The target is a NUDIX domain-containing protein from an unclassified Phenylobacterium; proteins of this family typically hydrolyze nucleoside diphosphate derivatives. The starting binder is an 81-residue helical minibinder. Everything below, structures and binding outcomes alike, was computed from models of the two proteins together, and nothing was measured.

Target sequence: MTASSDSAGLLVFRRRGAGLELLLVHPGGPFWRGKDEQAWSFPKGRIEAGEAPLAAARREFQEETGLSVKGDLIELTPVKRPGRGHVFCWLVEADLDLGAAHSNSFELKGRSNKSRAFPEIDTFAYSAPALALKRIHTSLRPVLGEALHRLGWSGPA
Starting binder sequence: MTFEELLFELTDRAMKALREDPDRAEEVVRELRELAAALDAAANAPGTPRDERKRLLKLLDFARDFVDFALEEIRERRRAQ

Computed backbone of the complex, before any changes:
Amino acid sequence: MTASSDSAGLLVFRRRGAGLELLLVHPGGPFWRGKDEQAWSFPKGRIEAGEAPLAAARREFQEETGLSVKGDLIELTPVKRPGRGHVFCWLVEADLDLGAAHSNSFELKGRSNKSRAFPEIDTFAYSAPALALKRIHTSLRPVLGEALHRLGWSGPA
Amino acid sequence: MTFEELLFELTDRAMKALREDPDRAEEVVRELRELAAALDAAANAPGTPRDERKRLLKLLDFARDFVDFALEEIRERRRAQ
Repeated sequence: MTASSDSAGLLVFRRRGAGLELLLVHPGGPFWRGKDEQAWSFPKGRIEAGEAPLAAARREFQEETGLSVKGDLIELTPVKRPGRGHVFCWLVEADLDLGAAHSNSFELKGRSNKSRAFPEIDTFAYSAPALALKRIHTSLRPVLGEALHRLGWSGPA
Repeated sequence: MTFEELLFELTDRAMKALREDPDRAEEVVRELRELAAALDAAANAPGTPRDERKRLLKLLDFARDFVDFALEEIRERRRAQ
């Protein structure tokens, strides 16, 4: 099963004046509360059996944000994560209304009717390149680095 | 105890240990890795229903992300000592 640990996602960017911004997401729940640096990701998820990587990226984006994106795609180099599969990623330009974004809830049930529920994503944010590089999880930083190069970014935001 | 119940308990225990004792936190992380391996095996077992497989894989992804977070926290606390 080549796709059992592979994942795919969309890295959305927008241009505001001379500025460039990238859409990152912060995981919900008490474990990541107050953790900003190296905690963020882009919308992505596991590729299902028989699913093309781009189809998985679009499906996961919609499932994780409630939004859909159209536009020209730039395919990035897949990044292998140690002990996991590859992360496939496409760049796409969109200026999304993040007020319309929705996250599914994750629930973890313990014994004796204990449970813990929280949104899978608690923050959707466009971040300028320097901030995005600080925020993104270290294992995904190469994806963001290639994205910024392909988008023509050459220095601090 | 189900996989989900064990995951709940181990993450709770790991968070407490991360605040108090990085060596104990590392021991709990090893238990979480064992749980992740068991989740992976169960999700890929022949005959696992599709809905159950999806749930097991969500739990697996959560466990792996938590392990990555916890290991980085342990490294940071050890550097600060």

In the starting model, two of the binder's helices did most of the work. Helix 1 lay along a target strand running from Glu107 to Arg111. There the binder's Glu4 and Glu5 met Leu108, Lys109, Gly110 and Arg111, while Phe8 reached from Leu108 to Arg116. Helix 3 crossed a patch that was partly aromatic (the target's Phe31, Trp32 and Phe106) and partly basic (Lys35, Arg46 and Arg84). The binder's Phe62, Phe66 and Phe69 covered the aromatic part, and Asp61, Asp65, Asp68 and Glu73 formed salt bridges with the basic part.

## Trial 1: positions 8 and 57

The swaps were phenylalanine 8 to methionine and leucine 57 to glutamate. Together they were predicted to diminish binding greatly, so the starting design remained the best design so far. Phe8, on helix 1, had packed against the target from Leu108 to Arg116; Met8 touched only Pro30. Glu57, on helix 3, still packed on the target's Arg46. Nearby, Met1 and Glu9 lost Arg111, and Leu7 lost Leu108. The loss of an aromatic ring at position 8 may have loosened this end, though the pair cannot be separated.

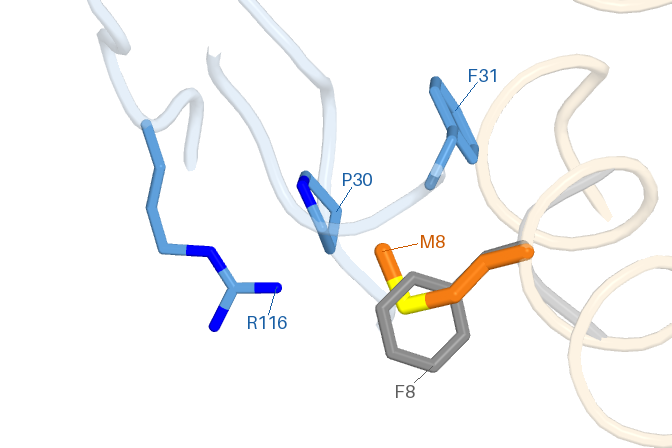
Phenylalanine 8 to methionine, old side chain gray and new one orange, with the target's Pro30, Phe31 and Arg116 in blue and the old binder laid onto the new pose. Throughout, dashed lines are the polar contacts of just the one model drawn; the description keeps to bonds found in a majority of the models.

## Trial 2: positions 9 and 65

Glutamate 9 to aspartate was paired with aspartate 65 to glutamate. The pair was predicted to be harmless, with binding about the same, and was not carried forward. Glu9 had held a salt bridge with the target's Arg111, and Asp9 held no steady contact. Asp65 had packed on Trp32 and bridged Arg84; Glu65 only grazed Trp32, Lys44 and Arg84. Both swaps kept the negative charge, which may be why so little changed, but the contacts alone would have suggested a loss.

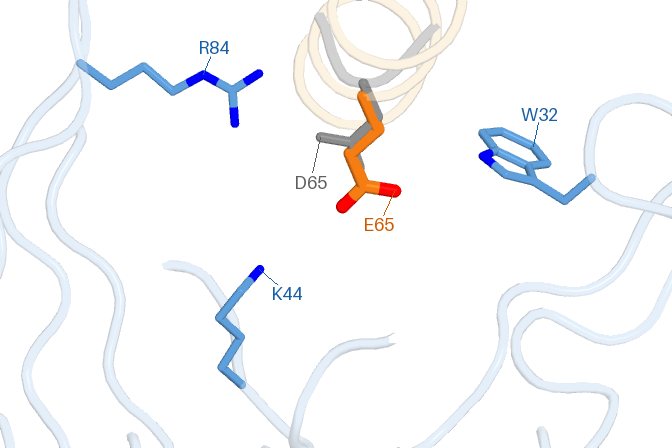
Aspartate 65 to glutamate, with the target's Trp32, Lys44 and Arg84.

## Trial 3: positions 4 and 5

Here glutamate 4 and glutamate 5, neighbors on helix 1, both became arginine. The double swap was predicted to be severely harmful, and the best design so far stood. Glu4 had packed on the target's Leu108 and Lys109 and hydrogen-bonded to the backbone of Lys109, while Glu5 had packed on Gly110 and Arg111. Arg4 merely brushed Glu107, Arg5 made only faint contact with Gly110 and Arg111, and the whole pose shifted. Like charges probably repelled: this stretch of the target carries Lys109 and Arg111.

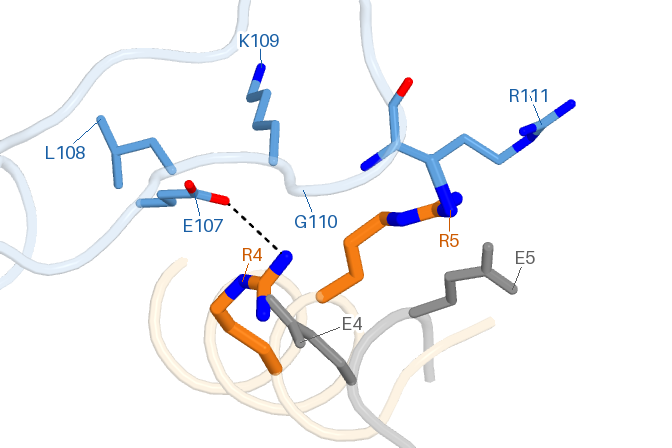
Glutamate 4 to arginine and glutamate 5 to arginine, with the target's Glu107, Leu108, Lys109, Gly110 and Arg111.

## Trial 4: positions 64 and 68

The swaps were arginine 64 to glutamate and aspartate 68 to methionine, both on helix 3. Binding was predicted to diminish, and neither was kept. Arg64 had sat close to the target's Arg46, a like charge, while packing on Arg84; Glu64 formed salt bridges with both arginines. Met68 still packed on Arg84 but gave up Asp68's salt bridge. Far away, Glu4 lost its contacts with Leu108 and Lys109. That distant loss may have outweighed the local gain in charge pairing.

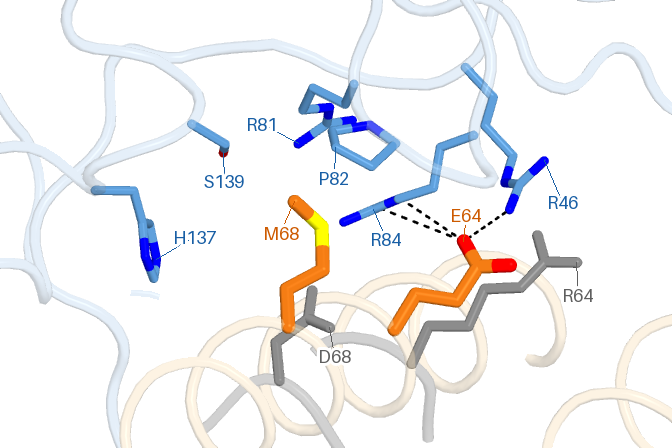
Arginine 64 to glutamate and aspartate 68 to methionine, with the target's Arg46, Arg81, Pro82, Arg84, His137 and Ser139.

## Trial 5: positions 8 and 69

Phenylalanine 8 to leucine was combined with phenylalanine 69 to tryptophan. This was predicted to be harmful, and the best design so far did not change. Leu8 kept the target's Leu108 and gained Pro30 and Phe31, but lost the reach toward Arg116. On helix 3, Trp69 kept Trp32 and Lys35, exchanging Phe31 for Gln38. The binder's Met1 and Glu9 also let go of Arg111. Leucine's smaller, non-aromatic side chain may have anchored helix 1 less well, but Trp69 could share the blame.

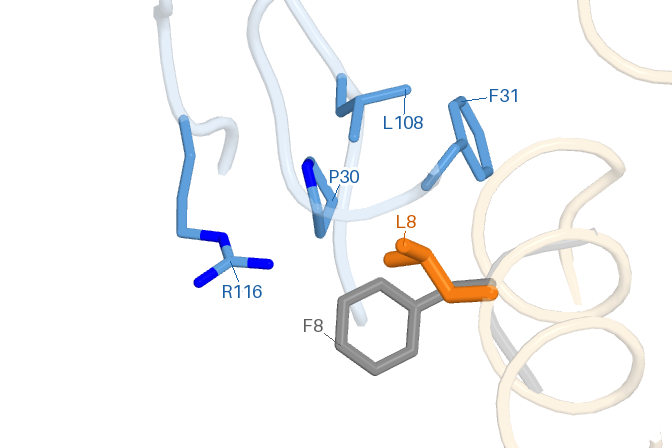
Phenylalanine 8 to leucine, with the target's Pro30, Phe31, Leu108 and Arg116 and the old binder laid onto the new pose.

## Trial 6: positions 8 and 57

Phenylalanine 8 to leucine came with leucine 57 to valine. Predicted binding was diminished, so both swaps were dropped. Leu8 packed on the target's Pro30 and Phe31 instead of the strand, and Val57 held on to Arg46 as Leu57 had. Glu4 lost Lys109, although Glu5 gained a hydrogen bond to the backbone of Arg111. The smaller side chain at position 8 again offers a possible reason, with valine's part unresolved.

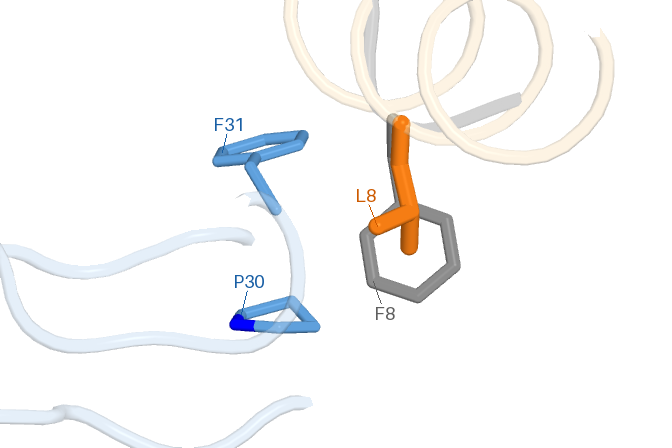
Phenylalanine 8 to leucine, with the target's Pro30 and Phe31 and the old binder laid onto the new pose.

## Trial 7: positions 55 and 61

Two helix 3 swaps were made: arginine 55 to isoleucine and aspartate 61 to tyrosine. They were predicted to diminish binding greatly, and the best design so far was retained. Arg55 had hydrogen-bonded to the backbone of the target's Glu107, and Asp61 had formed a salt bridge with Arg46. The model could not place the new side chains reliably, so their contacts cannot be read. Losing a charged group at both positions is a plausible cause.

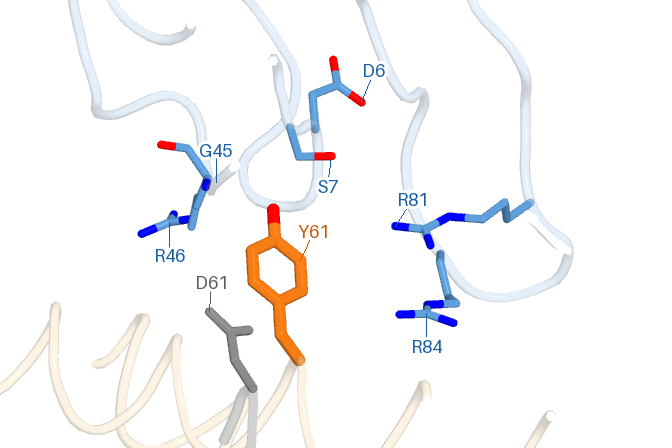
Aspartate 61 to tyrosine, with the target's Asp6, Ser7, Gly45, Arg46, Arg81 and Arg84.

## Trial 8: positions 4 and 7

Glutamate 4 to aspartate joined leucine 7 to isoleucine on helix 1. The prediction was harmful, and neither swap went forward. Asp4 kept its hydrogen bond to the backbone of the target's Lys109 but no longer packed on Leu108, which Ile7 still touched. Phe8 lost Lys109. These changes are small, and they do not clearly explain the result.

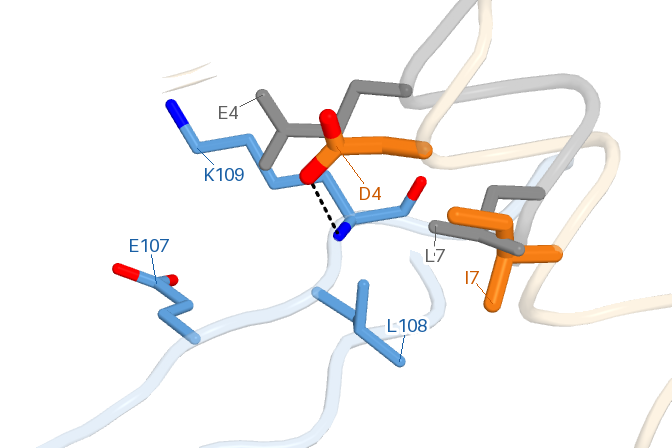
Glutamate 4 to aspartate and leucine 7 to isoleucine, with the target's Glu107, Leu108 and Lys109.

## Trial 9: positions 44 and 69

Asparagine 44 to leucine, on helix 2, was paired with phenylalanine 69 to methionine. Together they were predicted to boost binding, and the design carrying both became the best design so far. Asn44 had hardly met the target's Ser4, whereas Leu44 packed on Thr2 and Ala3. Met69 kept all of Phe69's contacts: Phe31, Trp32 and Lys35. A nonpolar side chain making new contact at position 44 may account for the gain, though methionine's share is unknown.

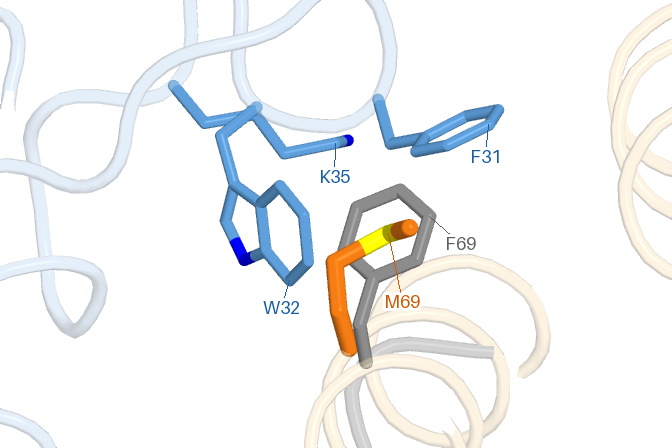
Phenylalanine 69 to methionine, with the target's Phe31, Trp32 and Lys35.

## Trial 10: positions 8 and 72

The swaps were phenylalanine 8 to aspartate and glutamate 72 to lysine. They were predicted to be severely harmful and were not adopted. Asp8 packed on the target's Leu108 and formed a salt bridge with Arg116, but lost the rest of Phe8's broad contact. Lys72, on helix 3, packed on Gln38, which Glu72 had scarcely reached. Glu4 lost its hydrogen bond to Lys109. One new salt bridge probably could not replace a large aromatic side chain.

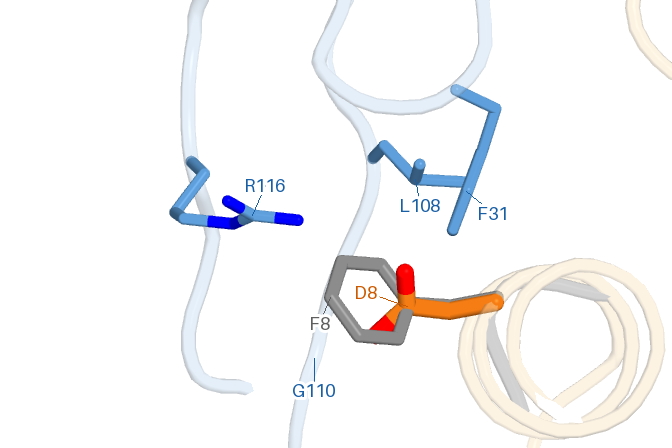
Phenylalanine 8 to aspartate, with the target's Phe31, Leu108, Gly110 and Arg116 and the old binder laid onto the new pose.

## Trial 11: positions 8 and 69

Phenylalanine 8 to leucine was tried with methionine 69 back to phenylalanine. Binding was predicted to diminish, leaving Phe8 and Met69 in place. Leu8 moved to the target's Pro30 and Phe31. Phe69 packed on Trp32 and Gln38, without the Phe31 and Lys35 contacts of Met69. Asp12 also lost its salt bridge with Arg116. Less bulk at position 8 and fewer contacts at 69 could each have contributed.

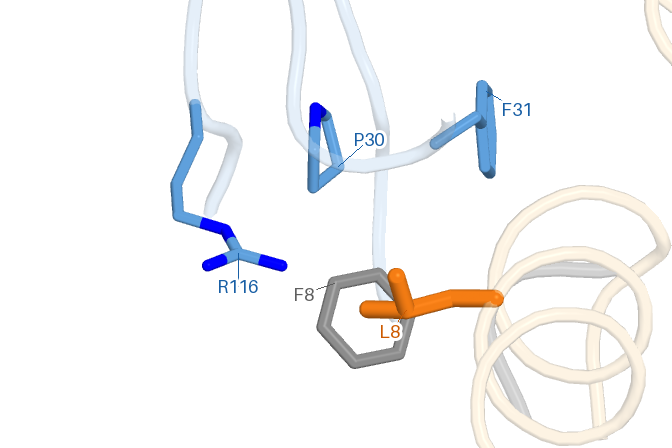
Phenylalanine 8 to leucine, with the target's Pro30, Phe31 and Arg116 and the old binder laid onto the new pose.

## Trial 12: positions 4 and 62

Glutamate 4 to aspartate was combined with phenylalanine 62 to glutamate. The pair was predicted to boost binding and was carried forward into a new best design so far. Asp4 kept every contact of Glu4. Glu62, on helix 3, gave up packing on the target's Phe106 and Phe118 but stayed on Phe31 and hydrogen-bonded to Trp32. As the pose shifted, the binder's Thr2 gained a hydrogen bond to the backbone of Lys109, and Glu5 gained a salt bridge with Arg111. These added polar contacts may have repaid the lost aromatic packing.

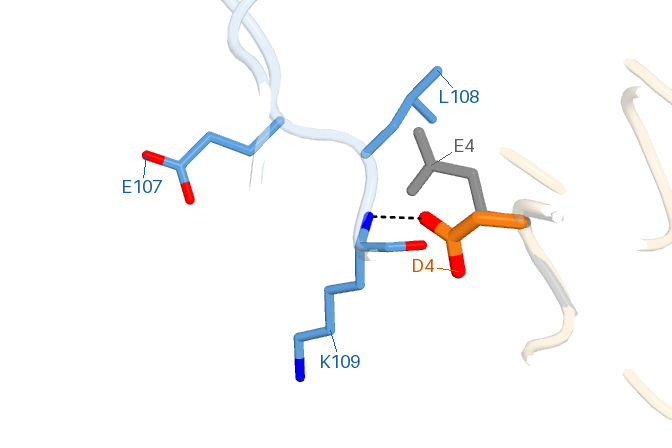
Glutamate 4 to aspartate, with the target's Glu107, Leu108 and Lys109 and the old binder laid onto the new pose.

## Trial 13: positions 58 and 64

Lysine 58 to arginine and arginine 64 to histidine, both on helix 3, were predicted to be harmless. Binding stayed about the same, and the best design so far was kept. Arg58 still packed on the target's Phe106 and added Glu120. His64 still packed on Arg84, without the like charge that Arg64 had held near Arg46 and Arg84. The main contacts survived, which fits the flat result.

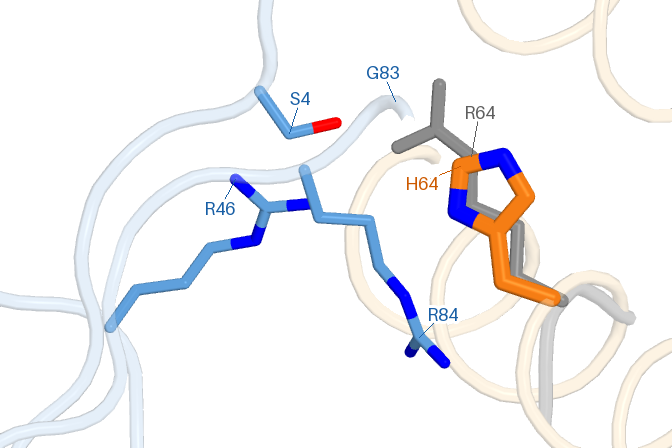
Arginine 64 to histidine, with the target's Ser4, Arg46, Gly83 and Arg84.

## Trial 14: positions 58 and 76

Lysine 58 to arginine returned, now with glutamate 76 to glutamine. Again the prediction was harmless, about level, and neither swap was taken up. Arg58 packed on the target's Phe106 and formed a salt bridge with Glu120. Glu76 had barely met Gln38, and Gln76 met nothing steadily, so position 76 probably had little to lose. The new salt bridge brought no visible benefit.

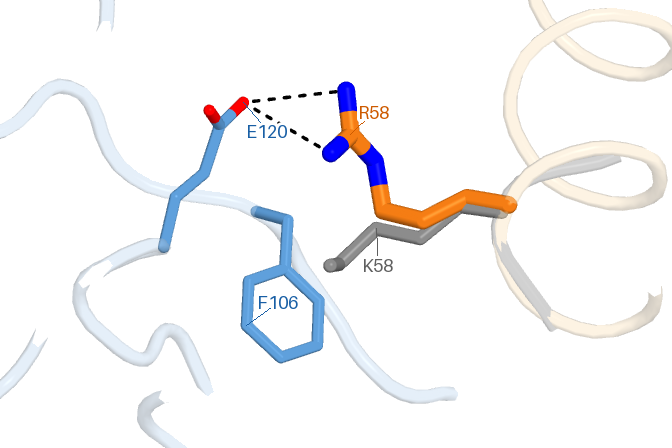
Lysine 58 to arginine, with the target's Phe106 and Glu120.

## Trial 15: positions 8 and 66

Phenylalanine 8 to leucine was joined by phenylalanine 66 to glutamine. The pair was predicted to be harmful, and the best design so far held. In the shifted pose Phe8 already packed on the target's Pro30 and Phe31, and Leu8 did the same. Gln66 stayed on Trp32 and added a hydrogen bond to the backbone of Phe31. The contact lists do not show the cause; less aromatic surface at both positions is one possibility.

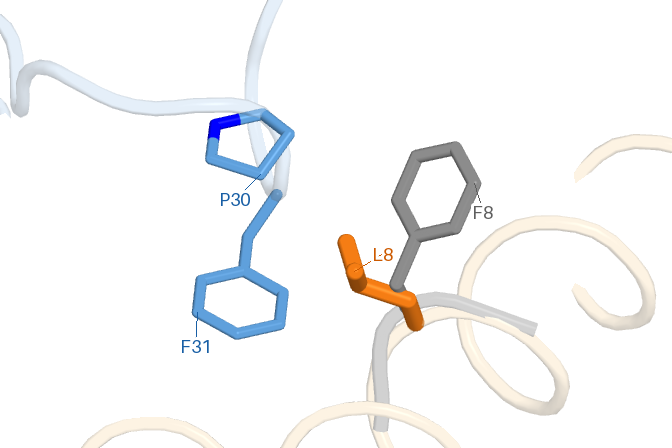
Phenylalanine 8 to leucine, with the target's Pro30 and Phe31.

## Trial 16: positions 5 and 73

Glutamate 5 and glutamate 73 were each shortened to aspartate. The result was predicted to be severely harmful, and both glutamates stayed. Glu5 had packed on the target's Gly110 and Arg111, with a hydrogen bond and a salt bridge to Arg111; Asp5 only skimmed that strand. Asp73 kept its salt bridge with Lys35 and even gained a hydrogen bond to Gln38. Asp5, with its shorter side chain, is therefore the likelier culprit, though not an isolated one.

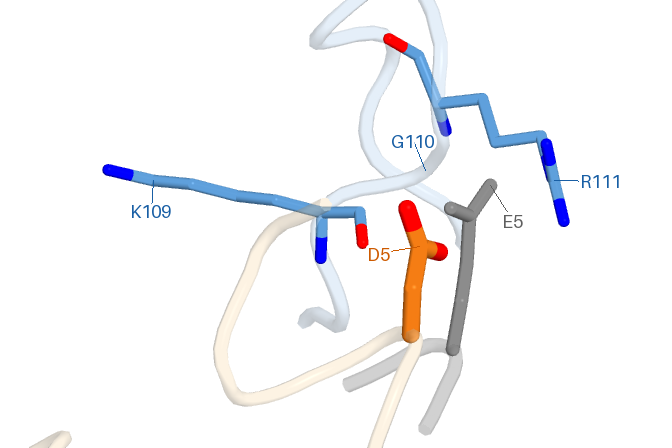
Glutamate 5 to aspartate, with the target's Lys109, Gly110 and Arg111.

## The best design

The overall best is the design from trial 12, carrying Asp4, Leu44, Glu62 and Met69. It was predicted to bind far better than the start, with a confidently modeled interface.

Best binder sequence: MTFDELLFELTDRAMKALREDPDRAEEVVRELRELAAALDAAALAPGTPRDERKRLLKLLDEARDFVDMALEEIRERRRAQ

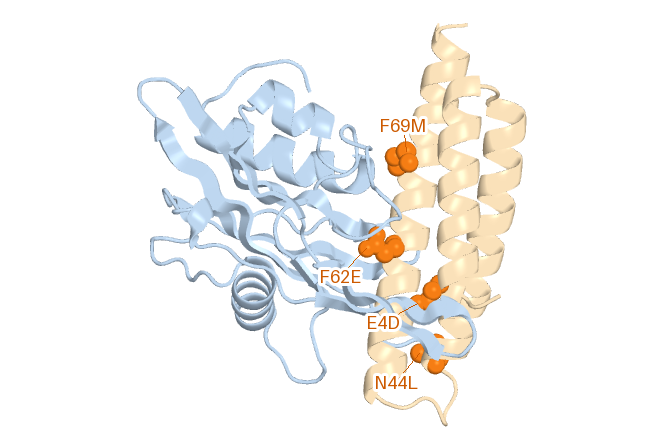
The whole final complex, target pale blue and binder pale orange, with the side chains that differ from the start as orange spheres.

## What this target wants from a binder

The predictions favor an acidic start to helix 1, facing the target's Lys109 and Arg111. Position 5 appears to need glutamate's full length, while position 4 accepts aspartate in the best design. Arginine at both was strongly unfavorable. Position 8 favors phenylalanine: methionine, leucine and aspartate all fared worse, although always alongside another swap.

On helix 2, leucine 44 suits the contact with the target's Thr2. On helix 3, methionine 69 suits Trp32 and Lys35, and glutamate 62 can hydrogen-bond to Trp32. Each belonged to a winning pair, so its own share is unproven. Acidic side chains also suit the basic patch: Asp61 and Asp65 both pair with Arg84, and Glu73 with Lys35.

Position 58 takes lysine or arginine, and 64 takes arginine or histidine, with little predicted difference. The predictions advise against placing positive charge beside Lys109 and Arg111, shrinking Phe8, or replacing Arg55 and Asp61 together with uncharged side chains. They also warn against counting contacts alone, since new salt bridges several times came without any predicted gain.